The target was a DinB family protein from Thermaceae.

Target sequence: MDKAELKRIIAAHDWLWAQWWPALLTLSPQQARQAVGGSFPSLSATTAHMVWAEAAWLERLRGRAPMPAPAHPADLEGLYGLWQQIAAERQDWLEHADPDARITYTYSGGTATNTVAEIVLHFISHAHFHRGQLASQMRLLGLQPPSVHLIGFFRL

Starting minibinder sequence: MRASREERAEVIRAFHYLAALDGRREIREPGRRVRRLLREIRGKINPEAYRRAREVLERALAAAEREGPLSLEEAKRYAREGIAILREFLR

Predicted complex (target, then binder):
Amino acid sequence: MDKAELKRIIAAHDWLWAQWWPALLTLSPQQARQAVGGSFPSLSATTAHMVWAEAAWLERLRGRAPMPAPAHPADLEGLYGLWQQIAAERQDWLEHADPDARITYTYSGGTATNTVAEIVLHFISHAHFHRGQLASQMRLLGLQPPSVHLIGFFRL
Amino acid sequence: MRASREERAEVIRAFHYLAALDGRREIREPGRRVRRLLREIRGKINPEAYRRAREVLERALAAAEREGPLSLEEAKRYAREGIAILREFLR
Repeated sequence: MDKAELKRIIAAHDWLWAQWWPALLTLSPQQARQAVGGSFPSLSATTAHMVWAEAAWLERLRGRAPMPAPAHPADLEGLYGLWQQIAAERQDWLEHADPDARITYTYSGGTATNTVAEIVLHFISHAHFHRGQLASQMRLLGLQPPSVHLIGFFRL
Repeated sequence: MRASREERAEVIRAFHYLAALDGRREIREPGRRVRRLLREIRGKINPEAYRRAREVLERALAAAEREGPLSLEEAKRYAREGIAILREFLR
């Protein structure tokens, strides 16, 4: 994967987020926090995990230790603010990124080494996995999730 | 001499972490990290911005230590003030 391809898949990832944030931000506090089950019990808990994971990967890409993930779900407006900051910092980092550079980092299972390209593919795929869970959780609440898929970005 | 764009962004992001938290007990370790990052750019940013950002950080941490239904929201409000201060002075 070259740098132009890396930039393009990140743009697609952010385009999906741009569709999802309006849907999440219109939720009432009760809707956002209601336990409906899944890997994480609610829409806010699932979203928090997704944003914290993106934050952690940016820190690792920059050679820093990530902040601990909180045990409780976060406020969706606060998460949006954090995500916007992370996305801006990622954009700055991306201008100088080398897809083939090897990153050594720590995680719960120890120490690992991966390329920048592998890490980016991972956090994009991880976000998409959890968007499927968000869609299911929204439907369980009687809500309509965003009807968007990655391929839609590539038709633009 | 001056803090880099990256150093400034890191402190702002750290305040965003605090503002996003939904449990007051969870503020302690991230709050200590924000304090360290802010200290590392002391003398590299406008002294008034440093003083004000440090003041609101300490208010956020003090609010998080109090029990009560409003302590978390107060701490998050101070964290958001920190974001605004740093963005205003670092524009």

All structures and binding outcomes described here were estimated by computation, and none was measured.

The first mutant carried p.Ala20Glu, and its predicted affinity was much lower than that of the starting design. In the binder's first helix, Ala20 had rested against target Gly78 and Leu79, whereas with glutamate the binder could not be placed reliably on the target. Glycine allows a neighbouring helix to come very close, so there was probably little room for a longer, charged side chain. The starting sequence remained the working design.

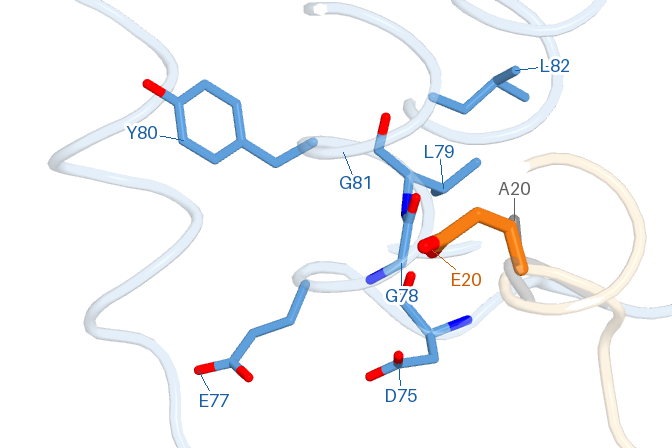
The p.Ala20Glu mutant is overlaid on the earlier pose near target Gly78 and Leu79, with the old side chain in gray, the new one in orange and target residues in blue. Throughout, dashed lines are the polar contacts of just the one model drawn; the text counts only contacts that most of the models share.

Together, p.Pro30Gln and p.Val56Ala came out ahead in the prediction. Binder Pro30, in the second helix, had lain against target Met67, which the glutamine only grazed. Position 56, in the third helix, made no lasting target contact with either side chain. Elsewhere, binder Glu26 gained a hydrogen bond to target His72, while binder Glu10 lost its salt bridge to target Arg64 and binder Asp22 its contact with target Pro73. Removing a proline may have relaxed the helix, but neither mutation was tested alone. Both entered the working design.

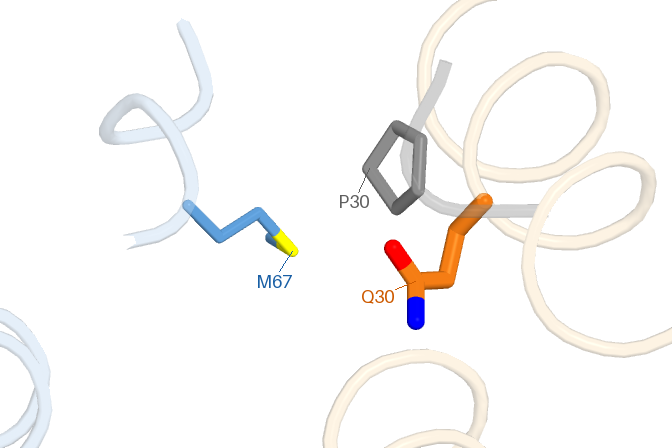
The site of p.Pro30Gln is shown beside target Met67.

With p.Ile12Leu, predicted binding was reduced. Binder Ile12, in the first helix, had packed against target Gln85, and leucine made only marginal contact there. The two side chains are equal in size but branch at different carbons, which suggested that shape mattered at this position. Isoleucine was kept.

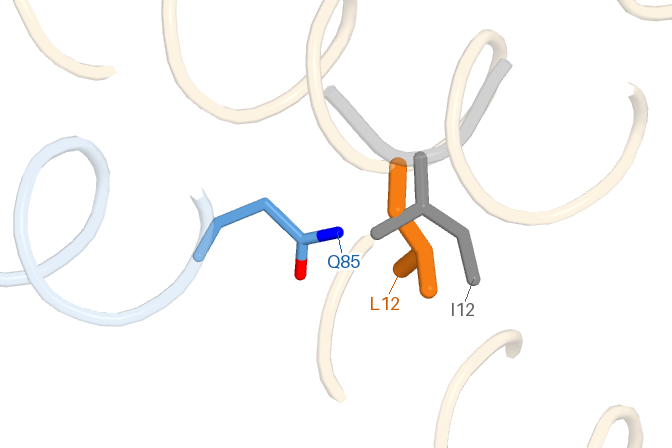
Target Gln85 is drawn next to p.Ile12Leu.

The p.Arg13Asp mutant ranked far lower than the working design. From the first helix, binder Arg13 had formed salt bridges with target Glu59 and Glu89, despite lying near target Arg62 and Arg64. Aspartate gave no dependable model of the complex. A short, negative side chain would be expected to forfeit those bridges and might repel the glutamates, so the charge reversal was a likely cause. Arginine stayed.

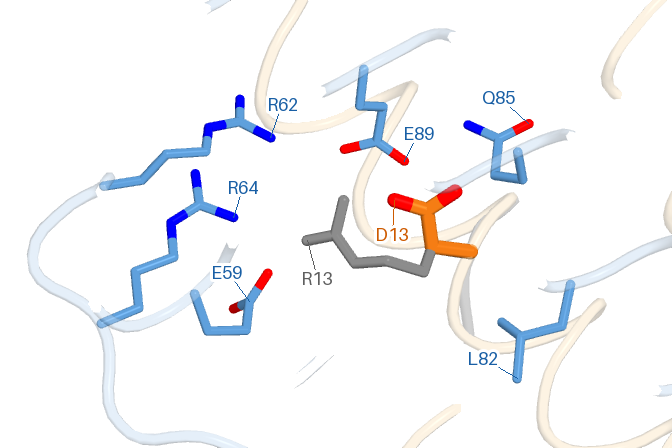
The p.Arg13Asp mutant is overlaid on the earlier pose among target Glu59, Arg62, Arg64 and Glu89.

Introducing p.Ala9Lys produced a much poorer predicted binder. Like the alanine it replaced in the first helix, lysine lay against target Glu89. It also added a salt bridge to target Asp92, and binder Tyr17 gained contact with target Ala55. These contacts did not explain the decline, a reminder that an extra salt bridge need not improve a design. The mutation was dropped.

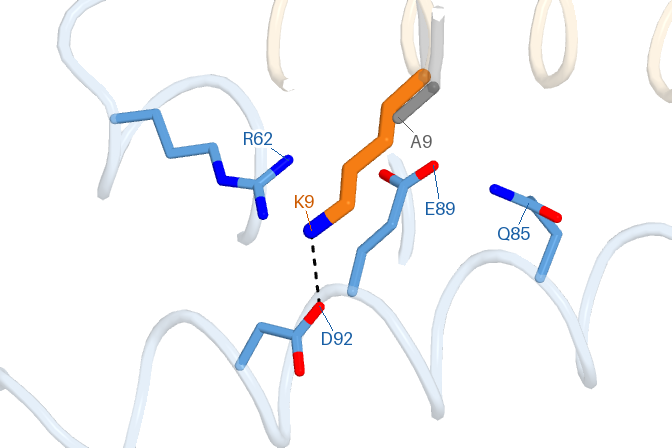
Target Arg62, Gln85, Glu89 and Asp92 are shown around p.Ala9Lys.

Predicted affinity was lower with p.Tyr17Trp. Binder Tyr17, in the first helix, had sat in a hydrophobic patch formed by target Trp52, Met67 and Leu82. Tryptophan kept these partners and also reached target Pro70, Pro73 and Leu79, but binder His16 lost its hydrogen bond to the backbone of target Gly81. The larger ring may have won its extra contact by disturbing its neighbour's fit. Tyrosine was retained.

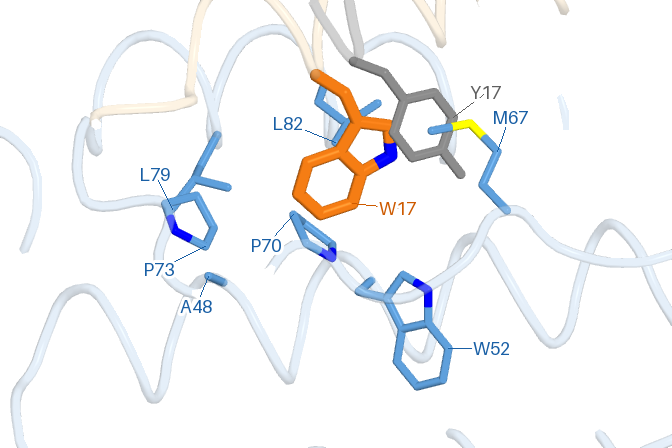
The site of p.Tyr17Trp is shown with target Trp52, Met67, Pro70, Pro73, Leu79 and Leu82.

A mutant combining p.Glu26Asp and p.Lys76Arg ranked higher. In the second helix, binder Glu26 had touched and hydrogen-bonded to target His72. The shorter aspartate preserved this, met target Pro70, and added hydrogen bonds to the backbone of target Ala71 and His72. In the fourth helix, binder Arg76 kept the lysine's packing and salt bridge with target Asp75, although it approached the like charge of target Arg33. A closer fit to the target loop was a plausible benefit, but the two contributions could not be separated. Both mutations were carried forward.

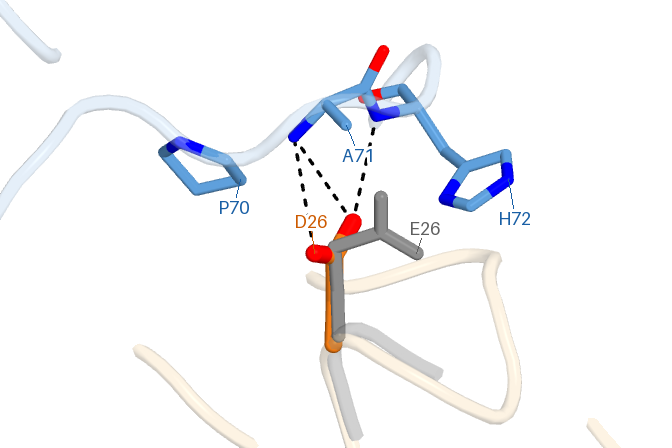
Target Pro70, Ala71 and His72 are drawn beside p.Glu26Asp.

Predicted binding was essentially unchanged by p.Ala9Thr with p.Asp26Ile. Threonine rested on target Glu89 as alanine had. Isoleucine gave up the aspartate's hydrogen bonds and its packing against target Pro70 and His72, and leaned on target Ala71 instead. Meanwhile, binder Asp22 gained a backbone-to-backbone hydrogen bond with target Pro73. The hydrogen bonds from position 26 thus appeared replaceable, at least in this combination. The working design stayed as it was.

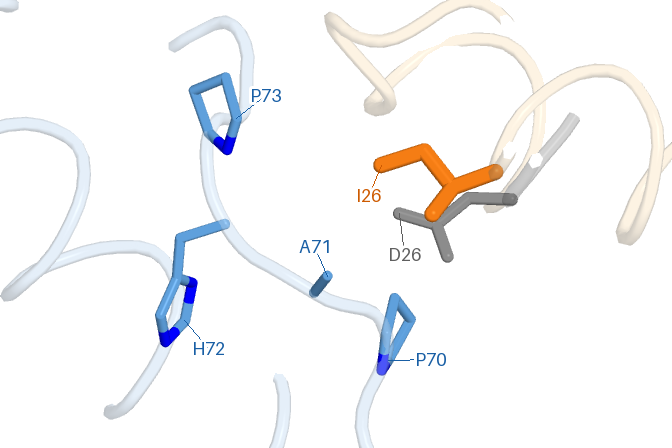
The site of p.Asp26Ile is shown with target Pro70, Ala71, His72 and Pro73.

The pair p.Glu10Gln and p.Arg13Gln came out far behind in the prediction. Binder position 10 only brushed target Arg64 with either side chain. At position 13, glutamine lost the salt bridges to target Glu59 and Glu89 and made only glancing contacts. New packing of binder Ala14 against target Met67, and of binder Arg33 against target Pro68, did not make up the difference. Given the earlier aspartate result, losing Arg13 was the likelier cause, though this mutant did not isolate it. Neither mutation was kept.

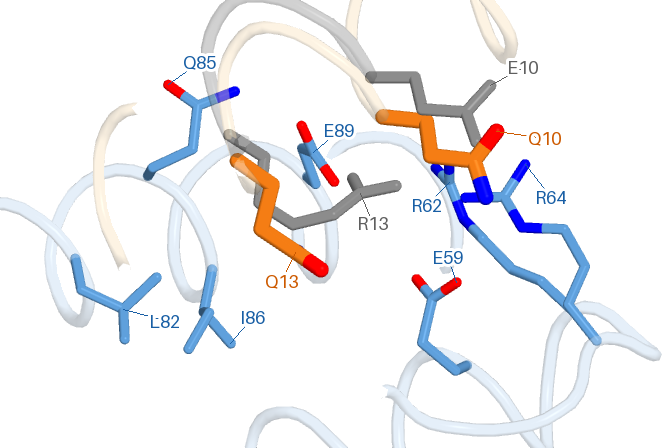
Both p.Arg13Gln and p.Glu10Gln are shown near target Glu59, Arg62, Arg64 and Glu89.

Combining p.Ala19Gln with p.Arg76Tyr greatly reduced predicted binding. Binder Ala19, in the first helix, had just reached target Gly78, and binder Arg76 had paired with target Asp75. The mutant had no trustworthy bound arrangement from which to read new contacts. Crowding near the glycine, loss of the salt bridge, or both could have been responsible, and the pair was set aside.

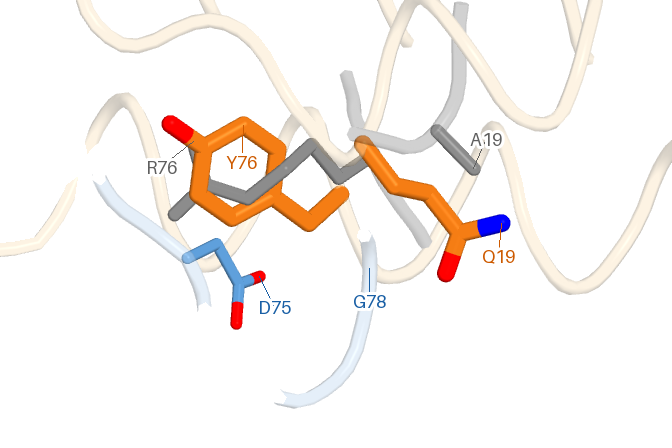
Target Asp75 and Gly78 are drawn with p.Arg76Tyr and p.Ala19Gln.

The mutant bearing p.Ile12Gln and p.Arg76Val was a far poorer predicted binder. Its placement on the target was uncertain. In the working design, binder Ile12 lightly touched target Gln85, and binder Arg76 made a salt bridge to target Asp75 that valine could not supply. Both mutants lacking a positive charge at position 76 had now fared badly, which suggested a role for that charge, but each also carried another mutation. Ile12 and Arg76 remained in the binder.

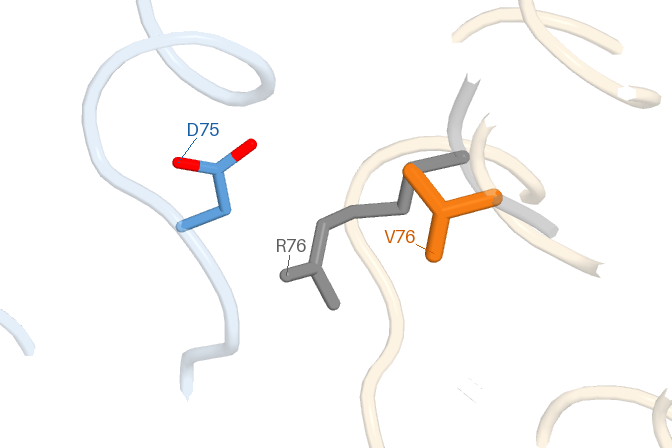
The site of p.Arg76Val is shown beside target Asp75.

With p.Glu6Asp and p.Ala20Ile, predicted affinity was much lower. In the binder's first helix, position 6 switched its salt bridge from target Arg64 to Arg62. Isoleucine still lay against target Gly78 and Leu79, but lacked the alanine's backbone-to-backbone hydrogen bond with target Asp75. Binder Tyr17 also lost target Trp52, and binder Asp26 lost target Pro70 and its bond to the backbone of target His72, although binder Asp22 gained contact with that histidine. A bulkier residue 20 may have wedged the surfaces apart, consistent with the glutamate result, but position 6 could have contributed. Both mutations were discarded.

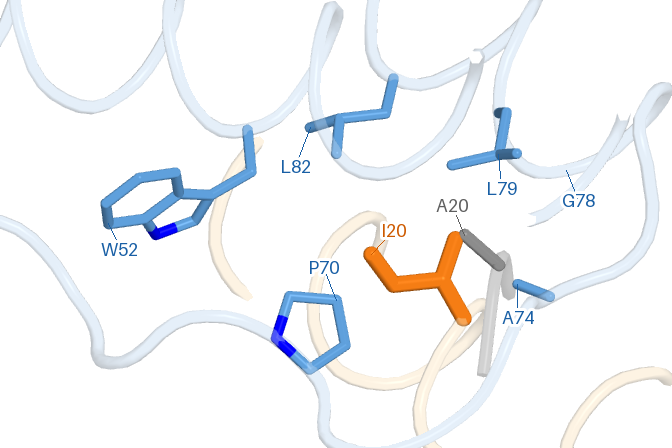
Target Trp52, Pro70, Gly78, Leu79 and Leu82 are shown around p.Ala20Ile.

Predicted binding was improved by p.Leu21Met. This residue sat in the loop after the binder's first helix and packed against target Pro70 both before and after the mutation, so the contacts offered no clear explanation. The unbranched, flexible methionine may simply have settled more comfortably against the proline ring. Met21 became part of the working design.

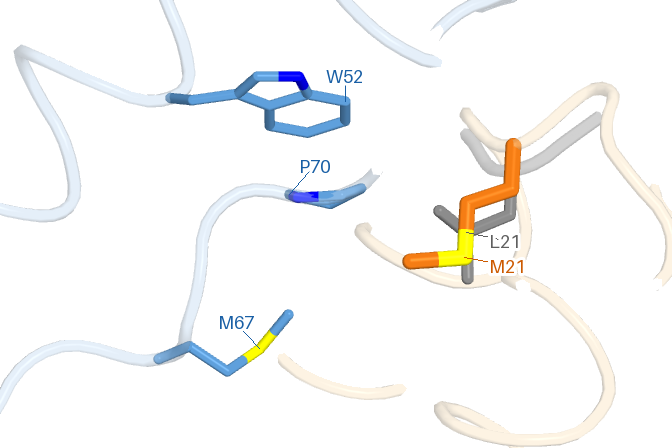
The site of p.Leu21Met is shown with target Trp52, Met67 and Pro70.

The p.Asp26Phe mutant ranked far lower. In the working design, binder Asp26 lay against target Pro70 and Ala71 and hydrogen-bonded to the backbone of the latter. Phenylalanine retained only the packing against target Ala71. Because the isoleucine mutant had also lacked hydrogen bonds here without falling behind, their loss was probably not the whole explanation, and the rigid ring may have fitted this loop poorly. Aspartate was kept.

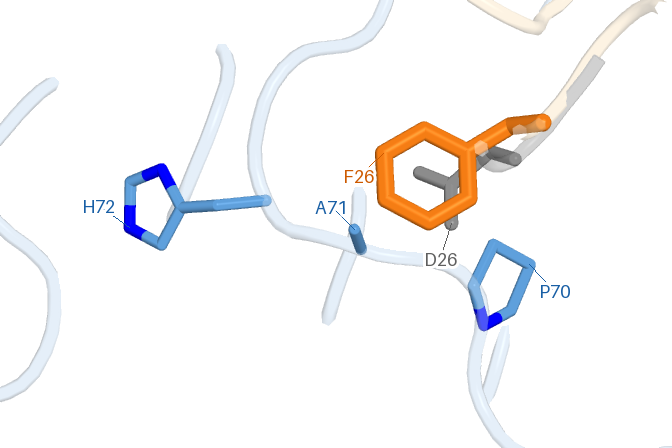
Target Pro70, Ala71 and His72 are drawn around p.Asp26Phe.

Pairing p.Asp26Trp with p.Arg87Ser gave a poorer predicted binder. Tryptophan kept contact with target Pro70 and Ala71 but lacked the backbone hydrogen bond. In the binder's fourth helix, Arg87 had hydrogen-bonded to target Gln85, whereas serine found no stable partner. Binder Ala9 also lost contact with target Glu89. The decline could not be assigned to either mutation, but it was smaller than with phenylalanine, so bulk alone seemed not to govern position 26. Neither mutation was adopted.

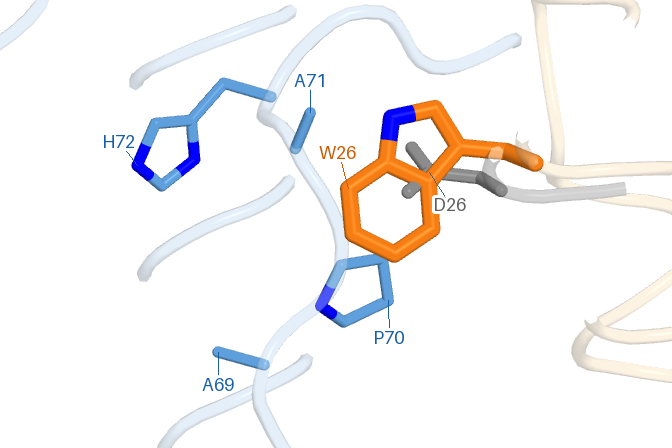
The site of p.Asp26Trp is shown with target Ala69, Pro70, Ala71 and His72.

Predicted affinity was far lower for p.His16Tyr with p.Arg33Phe. In the first helix, binder His16 had packed against target Gly81, Leu82 and Gln85 while hydrogen-bonding to the glycine's backbone. Tyrosine preserved the packing but not the bond. In the second helix, binder position 33 rested on target Met67 with either side chain, and elsewhere binder Ala9 lost target Glu89. The missing hydrogen bond was a plausible cause, although the phenylalanine could not be excluded. The working design was left unaltered.

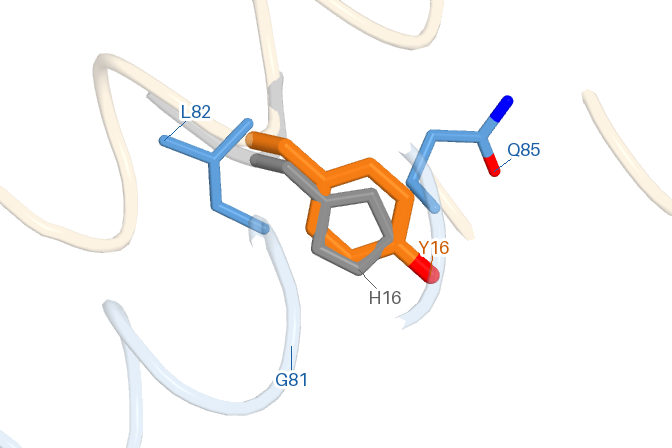
Target Gly81, Leu82 and Gln85 are drawn beside p.His16Tyr.

The mutant with p.Asp26Glu and p.Gln30Met came out about level in the prediction. Glutamate touched target Ala71 but lost the aspartate's backbone hydrogen bond and its contact with target Pro70. Methionine lay against target Met67, as glutamine did in the working design. Binder Met21 gained contact with target Trp52, while binder Ala9 lost target Glu89. Small gains and losses may have cancelled, and neither mutation was carried forward.

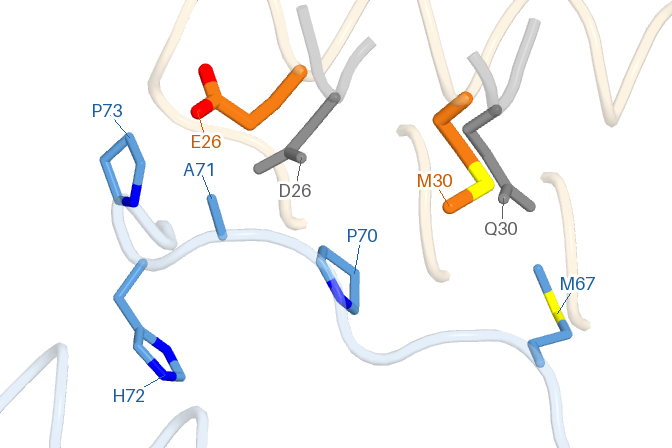
Both p.Asp26Glu and p.Gln30Met are shown with target Met67, Pro70, Ala71 and His72.

With p.Ile12Ala, predicted binding was greatly reduced. Both side chains only skimmed target Gln85, so direct contact explained little. However, binder Arg87 lost its hydrogen bond to that glutamine, while binder Glu6 gained a salt bridge to target Arg62. Taken with the leucine and glutamine mutants, this suggested that isoleucine's particular shape helped hold neighbouring groups in position. Isoleucine was retained.

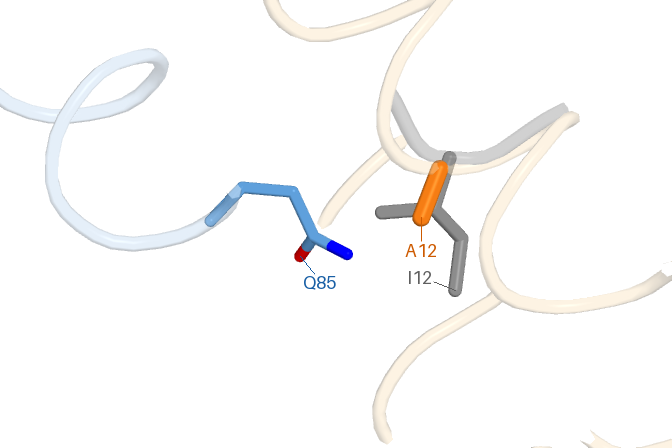
The site of p.Ile12Ala is shown next to target Gln85.

The best design overall carried p.Leu21Met, p.Glu26Asp, p.Pro30Gln, p.Val56Ala and p.Lys76Arg. It ranked far higher than the starting design, and its interface was predicted with confidence.

Final minibinder sequence: MRASREERAEVIRAFHYLAAMDGRRDIREQGRRVRRLLREIRGKINPEAYRRAREALERALAAAEREGPLSLEEARRYAREGIAILREFLR

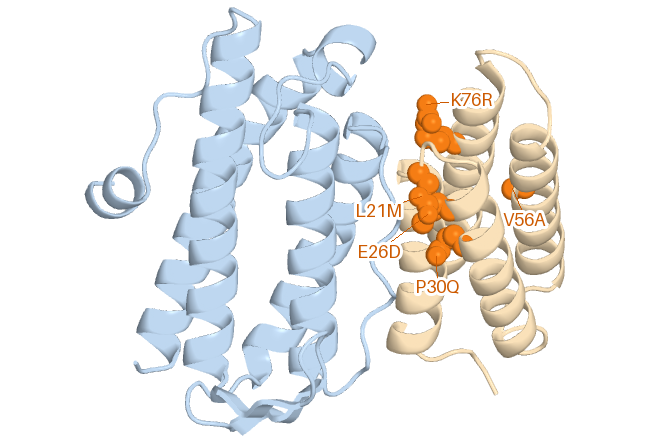
The whole final complex is shown with the target in pale blue, the binder in pale orange and the side chains that differ from the start as orange spheres.

Against this target, the predictions favored an interface carried by the binder's first helix. There, Arg13 supplied a long, positive side chain between target Glu59 and Glu89, His16 hydrogen-bonded to the backbone of target Gly81, and Tyr17 covered target Trp52, Met67 and Leu82. A small residue at binder position 20 suited the close approach to target Gly78 and Leu79, and isoleucine was preferred at position 12 despite its slight contact.

Beyond that helix, the predictions favored methionine over leucine at binder position 21, against target Pro70. Evidence from paired mutations also supported a positive residue at binder position 76, facing target Asp75, and glutamine or methionine at position 30, beside target Met67. Binder position 26 was more permissive: aspartate bonded to the target loop's backbone, but mutants containing isoleucine or glutamate held level.

The binder changes to avoid, as far as the predictions showed, were removing the positive charge at position 13, enlarging Ala20, replacing Ile12, and placing lysine at position 9, tryptophan at 17 or an aromatic ring at 26. Replacing His16 or Arg87 also looked unfavorable, though neither was tested alone. Throughout, added contacts were no guarantee of higher predicted affinity.